# Side-chain requirements at a nanobody interface

The target is a gamma-glutamylcyclotransferase family protein from *Salinisphaera shabanensis*.

Target sequence: MHQVFVYGTLRPGGRNHHFMATATHLGAYTTPAAFTLLDTGPYPAALDEGKTALVGDVFTVDDDTFAALDRLEDYPVHYTRRKLATDYGDAWVYLWIAAQDPTWPVIDHGDWCRHMREHSDNS

Starting nanobody (VHH) sequence: QVQLQESGGGLVQAGGSLRLSCAASGRTSGIIAYAWFRQTPGKEREFVAAIFPGIGIKLYADSVKGRLTISRGNAKNTVSLQMNVLKPDDTAVYYCAAFGTRPVDDPDYWGQGTQVTVSS

Structure prediction before any mutation:
Amino acid sequence: MHQVFVYGTLRPGGRNHHFMATATHLGAYTTPAAFTLLDTGPYPAALDEGKTALVGDVFTVDDDTFAALDRLEDYPVHYTRRKLATDYGDAWVYLWIAAQDPTWPVIDHGDWCRHMREHSDNS
Amino acid sequence: QVQLQESGGGLVQAGGSLRLSCAASGRTSGIIAYAWFRQTPGKEREFVAAIFPGIGIKLYADSVKGRLTISRGNAKNTVSLQMNVLKPDDTAVYYCAAFGTRPVDDPDYWGQGTQVTVSS
């Protein structure tokens, strides 16, 4: 079993959340203000630097689910991962390490799901 | 663009079996996972199973473990869902879906669905 912190499409309500179907939801968590959250369009990219707190959720996942998440995140090419201390213990977080597009907007409030809801309403 | 076409649905007695198939066509090179979902009237679409062909990983919803099996089909870009020991609660429209990777993912793709009806 692994603990993972998810801040994007894998969160409840996100378009990839079904890959968490057998996961146990431990709870919501907001990180320290130590990240930058970028909008790539279809999904977010968090940088391991900056002043933004990430809004997300912590899950426990089995080995098969964890392998599927690595594939979905194209680890270790586009995302890397590291341990993050949370209220539920240490959890893996996926962090963007590939080339950045300078036109990607910054999500200042750190909440991908809120960001998507707001931008969907504008279309 | 990717098109998904389900087949193999129908009427079956409880305890029986069906095999659903999903064929993908178009620009399939970016697809990393296929999945089956199902939906009954008045309920939200429910995840059933997923397969990651490149790494040999299969994921199942707890409600279907041991009875439903996702696998690669015989034809290229085909996946199947073997459904055994069917129950009336398995009655639903079954949808095939395909998923890509970051950052060059295409949007998620869905088939039109195929009806499975399990009579008691």

The site combines a helical surface, including His18, Phe19, Asp64, Ala68, Arg71 and Leu72, with loops bearing Arg15, Tyr43 and His78. The binder meets it with its framework and all three complementarity-determining regions (CDRs). Numbering is sequential along each chain and follows no antibody scheme. All structures and binding changes are computed, with none measured in the laboratory. Each design modifies the best one so far, called the working design.

## Hydrophobic contacts of CDR2 and CDR3

The first replacement is Leu59 to Trp in CDR2, where the leucine rests against target Asp64. Incorporating it is predicted to reduce affinity greatly. No reliable bound arrangement emerges, so the cause is uncertain, although the indole may be too large for the space.

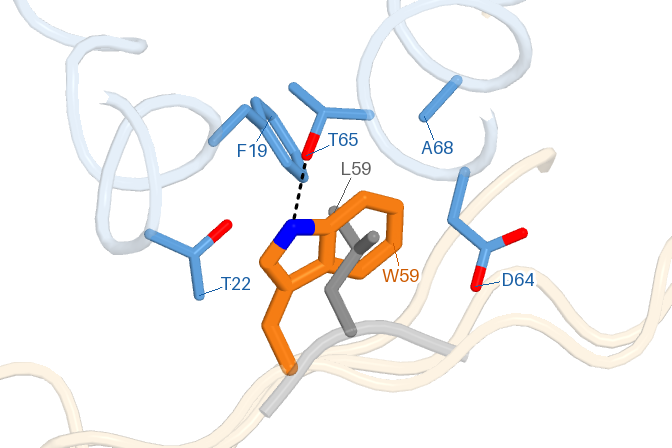
Leu59 to Trp near target Phe19, Asp64 and Ala68, with the old side chain gray, the new one orange and target residues blue. In every panel, a dashed line is a polar contact in that particular model; the description keeps to bonds found in a majority of the models.

In CDR3, Pro103 to Leu alters a residue lying against target Tyr43, His78 and Trp96. Swapped into the working design, it leaves predicted binding about the same and is not kept. Leucine reaches the same aromatic residues, suggesting that either nonpolar side chain can cover them.

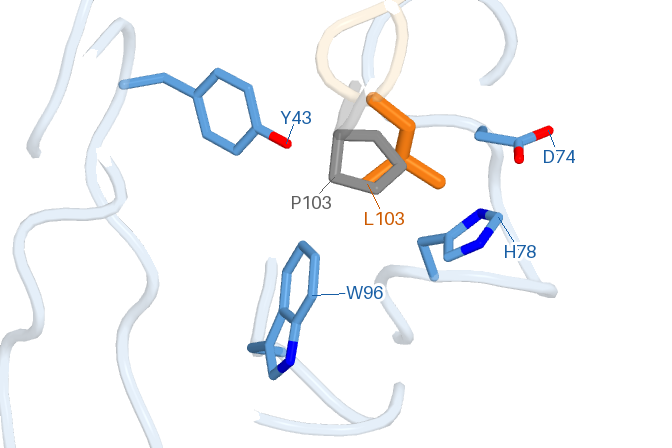
Pro103 to Leu beside target Tyr43, His78 and Trp96.

Consider Phe99 to Asn, which removes a CDR3 ring from target His18 and Phe19. Modelled binding worsens sharply, and the binder cannot be placed with confidence. A small polar amide is probably a poor substitute for phenylalanine against these rings.

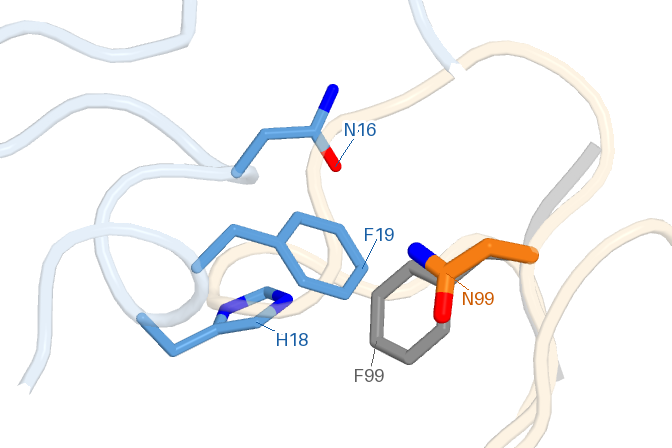
Phe99 to Asn, with the variant laid onto the earlier pose, near target His18 and Phe19.

Ile57 to Val shortens a CDR2 side chain that touches target Asp64 and Ala67. With valine in place, the binder is predicted to outperform the working design, and the replacement is carried forward. Valine keeps only the Asp64 contact, so the contacts do not explain the gain.

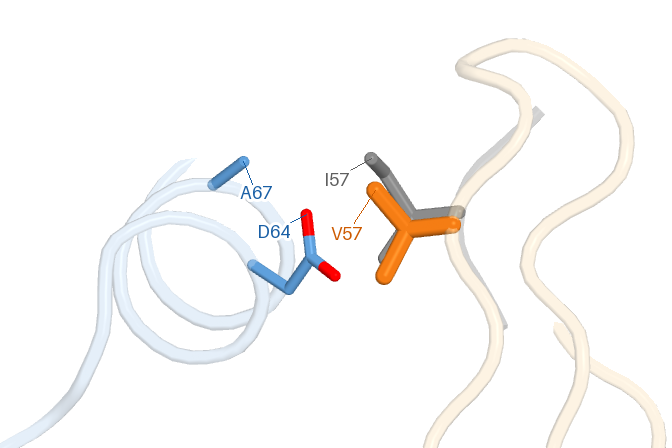
Ile57 to Val beside target Asp64 and Ala67.

## Around target Arg15 and Arg71

Asp106 to Gly removes a CDR3 side chain that has no persistent target contact. The predicted affinity, set against the working design, comes out far behind. Gly106 only grazes target Arg15 and Asn16, while binder Arg102 trades its hydrogen bond to Thr9 and salt bridge with Glu73 for contacts with target Tyr43 and His78. Glycine may loosen this version of the loop and displace the arginine.

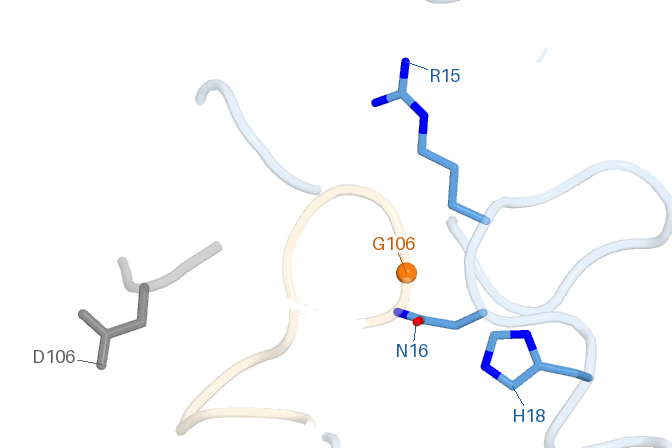
Asp106 to Gly, with the old binder laid onto the new pose, near target Arg15 and Asn16.

Gly54 to Asp adds a carboxylate at a CDR2 position that also lacks a steady partner. The variant gains predicted affinity and becomes the working design. Asp54 lies against target Arg71 and forms a salt bridge with it, a plausible source of the gain. Contacts also shift elsewhere: binder Arg102 pairs with target Asp74, while binder Ile32, Phe47 and Phe99 each lose some packing.

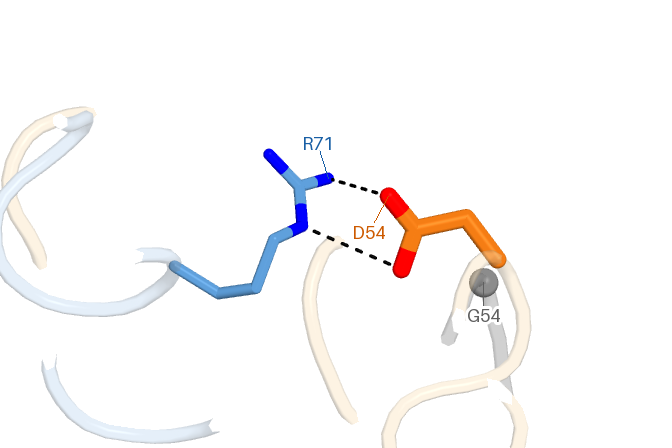
Gly54 to Asp beside target Arg71.

## The helical face and its margins

The next design combines Phe52 to Tyr and Ile55 to Thr in CDR2 with Phe99 to Tyr and Pro103 to Gln in CDR3. The original CDR2 pair covers target Ala67, Ala68, Arg71 and Leu72; Phe99 meets target Phe19, and Pro103 meets target Tyr43, Glu73, His78 and Tyr79. Incorporating all four is expected to reduce affinity severely. No dependable complex is obtained. Adding polar groups to so many packed positions may be costly, but no single replacement can be blamed.

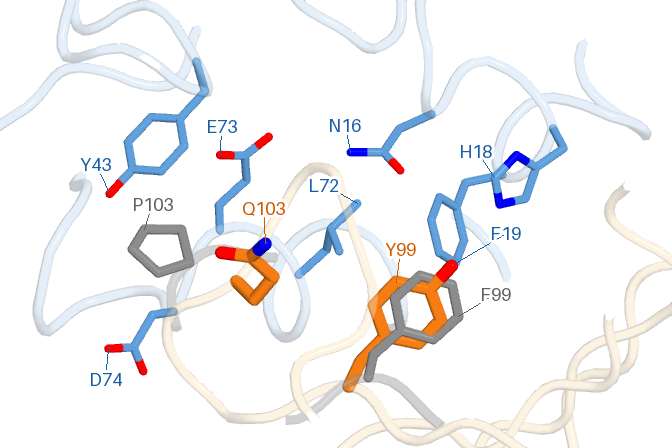
Pro103 to Gln and Phe99 to Tyr near target His18, Phe19, Tyr43 and Glu73.

Lys58 to Thr changes a CDR2 residue that only brushes target Asp64. Introduced into the working design, it does not appreciably alter computed binding, and lysine stays. Threonine makes no lasting contact, suggesting that the lysine's charge contributes little despite the nearby acid.

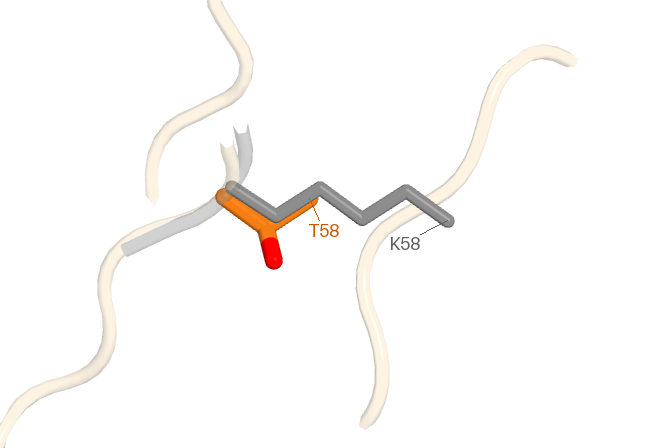
Lys58 to Thr, with no target residue close enough to be drawn.

## CDR3 and the target loops

Consider four CDR3 replacements together: Thr101 to Ser, Arg102 to Glu, Asp106 to Gly and Pro107 to Arg. In the working design, Thr101 and Pro107 have no steady partners, Arg102 pairs with target Asp74 but sits near the like-charged Arg71, and Asp106 now forms a salt bridge with target Arg15. The combination improves predicted binding, and all four are carried forward.

Ser101 touches target Leu72. Glu102 hydrogen-bonds to target Thr9 and Asn16, rests against Tyr43 and makes a backbone-to-backbone hydrogen bond with Leu72, although it lies near the acidic Glu73. The Gly106 backbone bonds to target Arg15, which Arg107 only skims. A reseated loop may explain the gain, but the credit cannot be divided. Asp106 to Gly was strongly unfavorable alone, so its effect probably depends on the surrounding sequence.

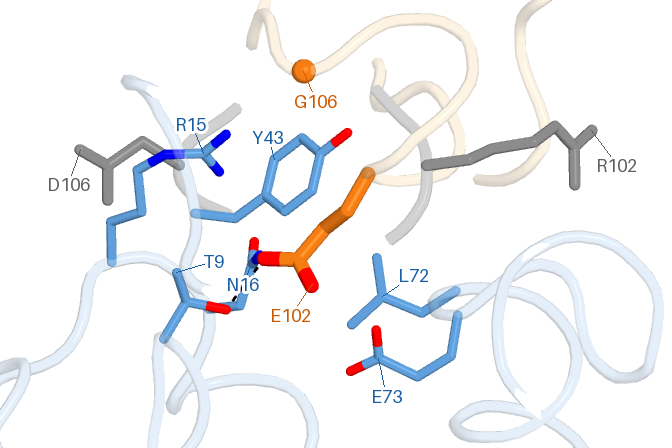
Arg102 to Glu and Asp106 to Gly, with the old binder laid onto the new pose, near target Thr9, Arg15, Asn16 and Leu72.

Glu102 to Lys reverses the charge of the side chain bonded to target Thr9 and Asn16. With lysine in place, the binder is predicted to match the working design, which keeps its glutamate. Lysine loses those hydrogen bonds but forms a salt bridge with target Glu73 and retains the backbone bond to Leu72. The two sets of polar interactions appear roughly interchangeable.

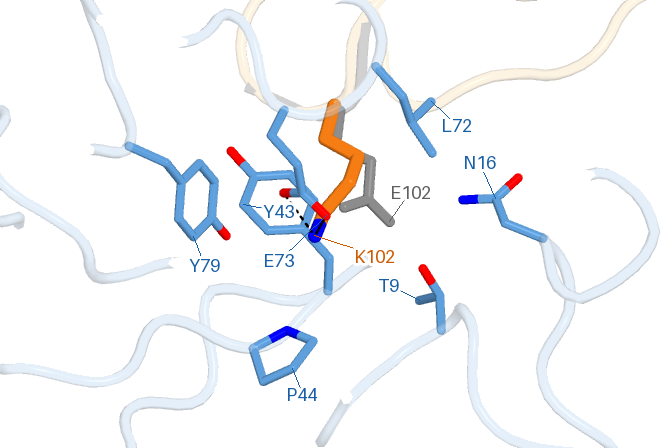
Glu102 to Lys among target Thr9, Asn16, Tyr43, Leu72 and Glu73.

Further along CDR3, Asp108 to Thr removes an acid paired with target Arg15. The variant's computed affinity comes out about even with the working design, and aspartate is retained. Threonine scarcely reaches Arg15, so the salt bridge seems to add little, perhaps because water competes for both charges.

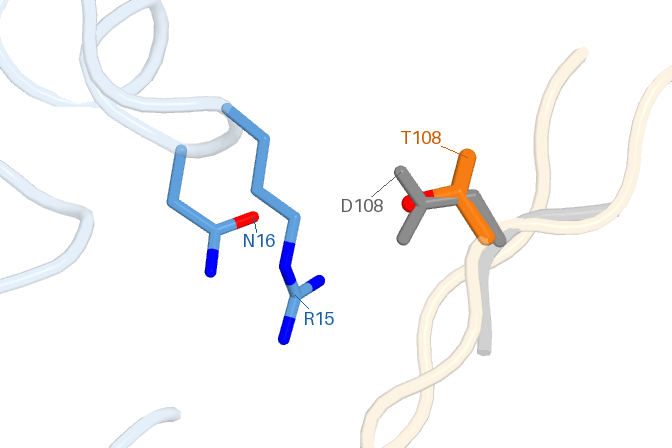
Asp108 to Thr near target Arg15 and Asn16.

Another design joins Leu59 to Tyr, Phe99 to Pro, Ser101 to Thr and Pro103 to Val. Beforehand, Leu59 touches target Phe19 and Asp64, Phe99 target His18 and Phe19, and Ser101 target Leu72, while Pro103 spans target Glu73, Asp74, His78, Tyr79 and Trp96. This variant loses predicted affinity. Tyr59 gains a hydrogen bond to target Thr65, but Pro99 gives up His18 and Thr101 gives up Leu72. Val103 packs only against target His78, with a backbone bond to Tyr43. Reduced CDR3 packing may outweigh the new bonds, though the individual effects are unresolved.

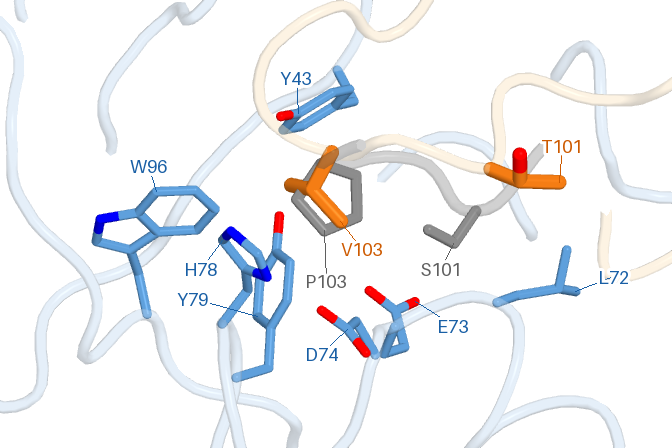
Pro103 to Val and Ser101 to Thr near target Tyr43, Leu72, His78 and Trp96.

## The patch around target Phe19, Arg71 and Leu72

Phe52 to Asn replaces the CDR2 ring that sits against target Phe19, Ala68 and Arg71. Incorporating it is predicted to weaken binding greatly. Asparagine makes only glancing contact with Phe19 and Ala68, and binder Leu59 loses target Asp64. The ring probably fills a nonpolar space that the amide cannot.

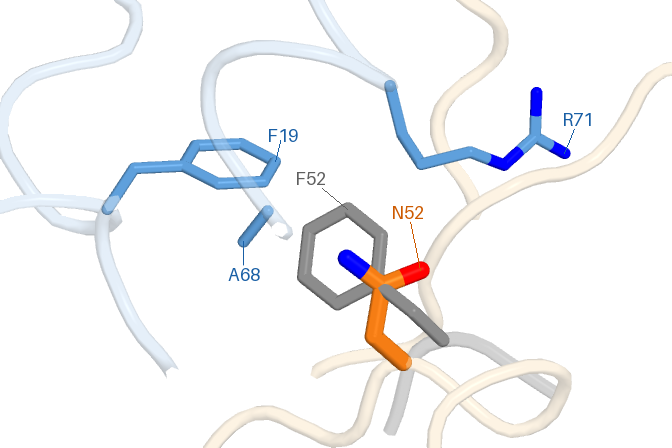
Phe52 to Asn beside target Phe19, Ala68 and Arg71.

In CDR1, Ile32 to Phe enlarges a residue resting on target Arg71 and Leu72. Swapped into the working design, it severely impairs modelled binding. The ring keeps both contacts and adds target Phe19, but binder Phe52, Leu59 and Ser101 lose their respective contacts with target Arg71, Asp64 and Leu72. The extra bulk may disturb the surrounding fit.

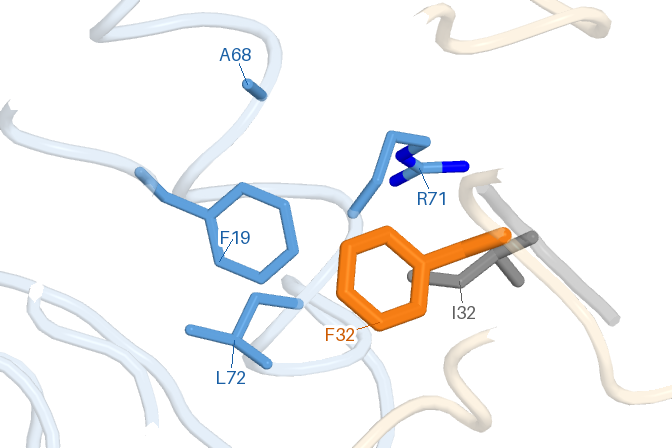
Ile32 to Phe near target Phe19, Arg71 and Leu72.

Consider also Ile32 to Asp, which places a charge where isoleucine meets the same Arg71 and Leu72. Predicted binding worsens, though less than with phenylalanine. Aspartate forms a salt bridge with target Arg71, but neither it nor binder Glu102 packs against Leu72. Together, these designs suggest that position 32 needs a nonpolar side chain of moderate size.

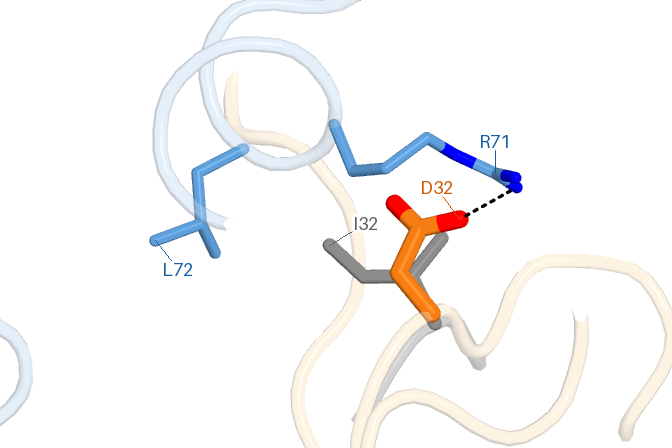
Ile32 to Asp beside target Arg71 and Leu72.

## Charged contacts across the site

Asp54 to Thr, Leu59 to Phe, Gly106 to Ala and Arg107 to Lys are made together. Asp54 pairs with target Arg71, Leu59 touches target Phe19 and Asp64, and the two CDR3 residues lie at target Arg15. With these replacements, the binder is predicted to underperform the working design. Thr54 offers Arg71 a hydrogen bond instead of a salt bridge, and Phe59 shifts to target Thr65 and Ala68. Ala106 keeps the backbone bond to Arg15 and adds target Pro42 and Tyr43, while Lys107 has no steady partner. The lost charge pair or the altered packing could be responsible.

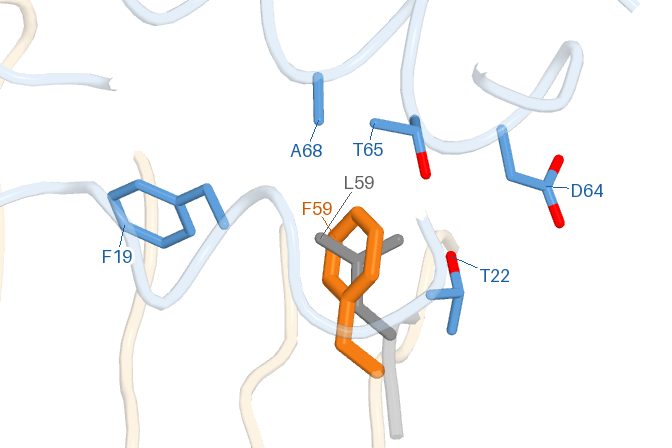
Leu59 to Phe near target Phe19, Asp64, Thr65 and Ala68.

Ile32 to Ala, Val57 to Lys, Glu102 to Gln and Asp108 to Gln together span all three CDRs. On the target, the old residues engage, respectively, Arg71 and Leu72; Asp64; Thr9, Asn16, Tyr43 and Leu72; and Arg15. The expected affinity comes out far behind that of the working design. Lys57 forms a salt bridge with target Asp64 and Gln102 preserves the glutamate's hydrogen bonds, but Ala32 loses target Leu72 and Gln108 exchanges its salt bridge for a bond to the Arg15 backbone. A cost at position 32 would fit the earlier designs, although this combination does not isolate it.

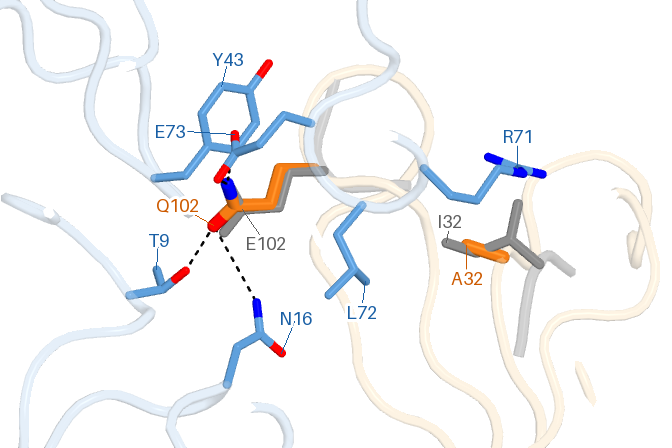
Glu102 to Gln and Ile32 to Ala near target Thr9, Asn16, Arg71 and Leu72.

## The interface as a whole

The best design carries Gly54 to Asp, Ile57 to Val, Thr101 to Ser, Arg102 to Glu, Asp106 to Gly and Pro107 to Arg. It is predicted to bind far better than the starting nanobody, and its interface is modelled with confidence.

Final sequence: QVQLQESGGGLVQAGGSLRLSCAASGRTSGIIAYAWFRQTPGKEREFVAAIFPDIGVKLYADSVKGRLTISRGNAKNTVSLQMNVLKPDDTAVYYCAAFGSEPVDGRDYWGQGTQVTVSS

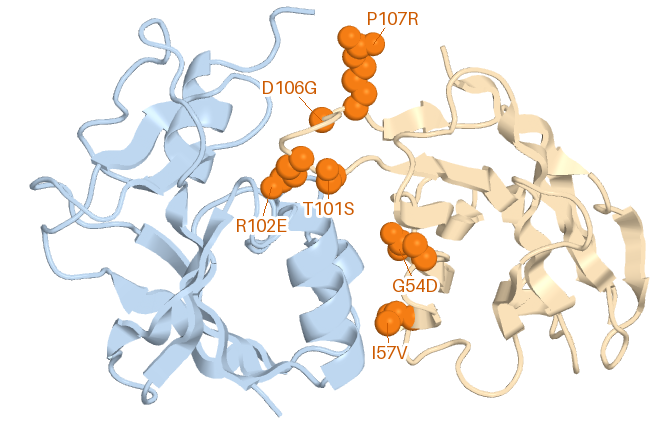
The final complex, with the target pale blue, the binder pale orange and side chains that differ from the start as orange spheres.

The predictions favor a nonpolar core against the target's helices: binder Ile32 on Arg71 and Leu72, Phe52 on Phe19, Ala68 and Arg71, Phe99 on His18 and Phe19, and Leu59 on Phe19 and Asp64. Beside this core, they prefer valine to isoleucine at binder position 57, and an aspartate at 54 to pair with target Arg71.

In CDR3, they favor Ser101, Glu102, Gly106 and Arg107 as a set, with backbone hydrogen bonds to target Leu72 and Arg15. Lysine is tolerated at binder position 102 and threonine at 108, as are leucine at 103 and threonine at 58 in earlier working designs. The predictions argue against small polar residues at 52 and 99, a ring or an acid at 32, tryptophan at 59, and glycine at 106 on its own. In these models, a new salt bridge or hydrogen bond generally fails to repay the loss of a well-fitted core side chain.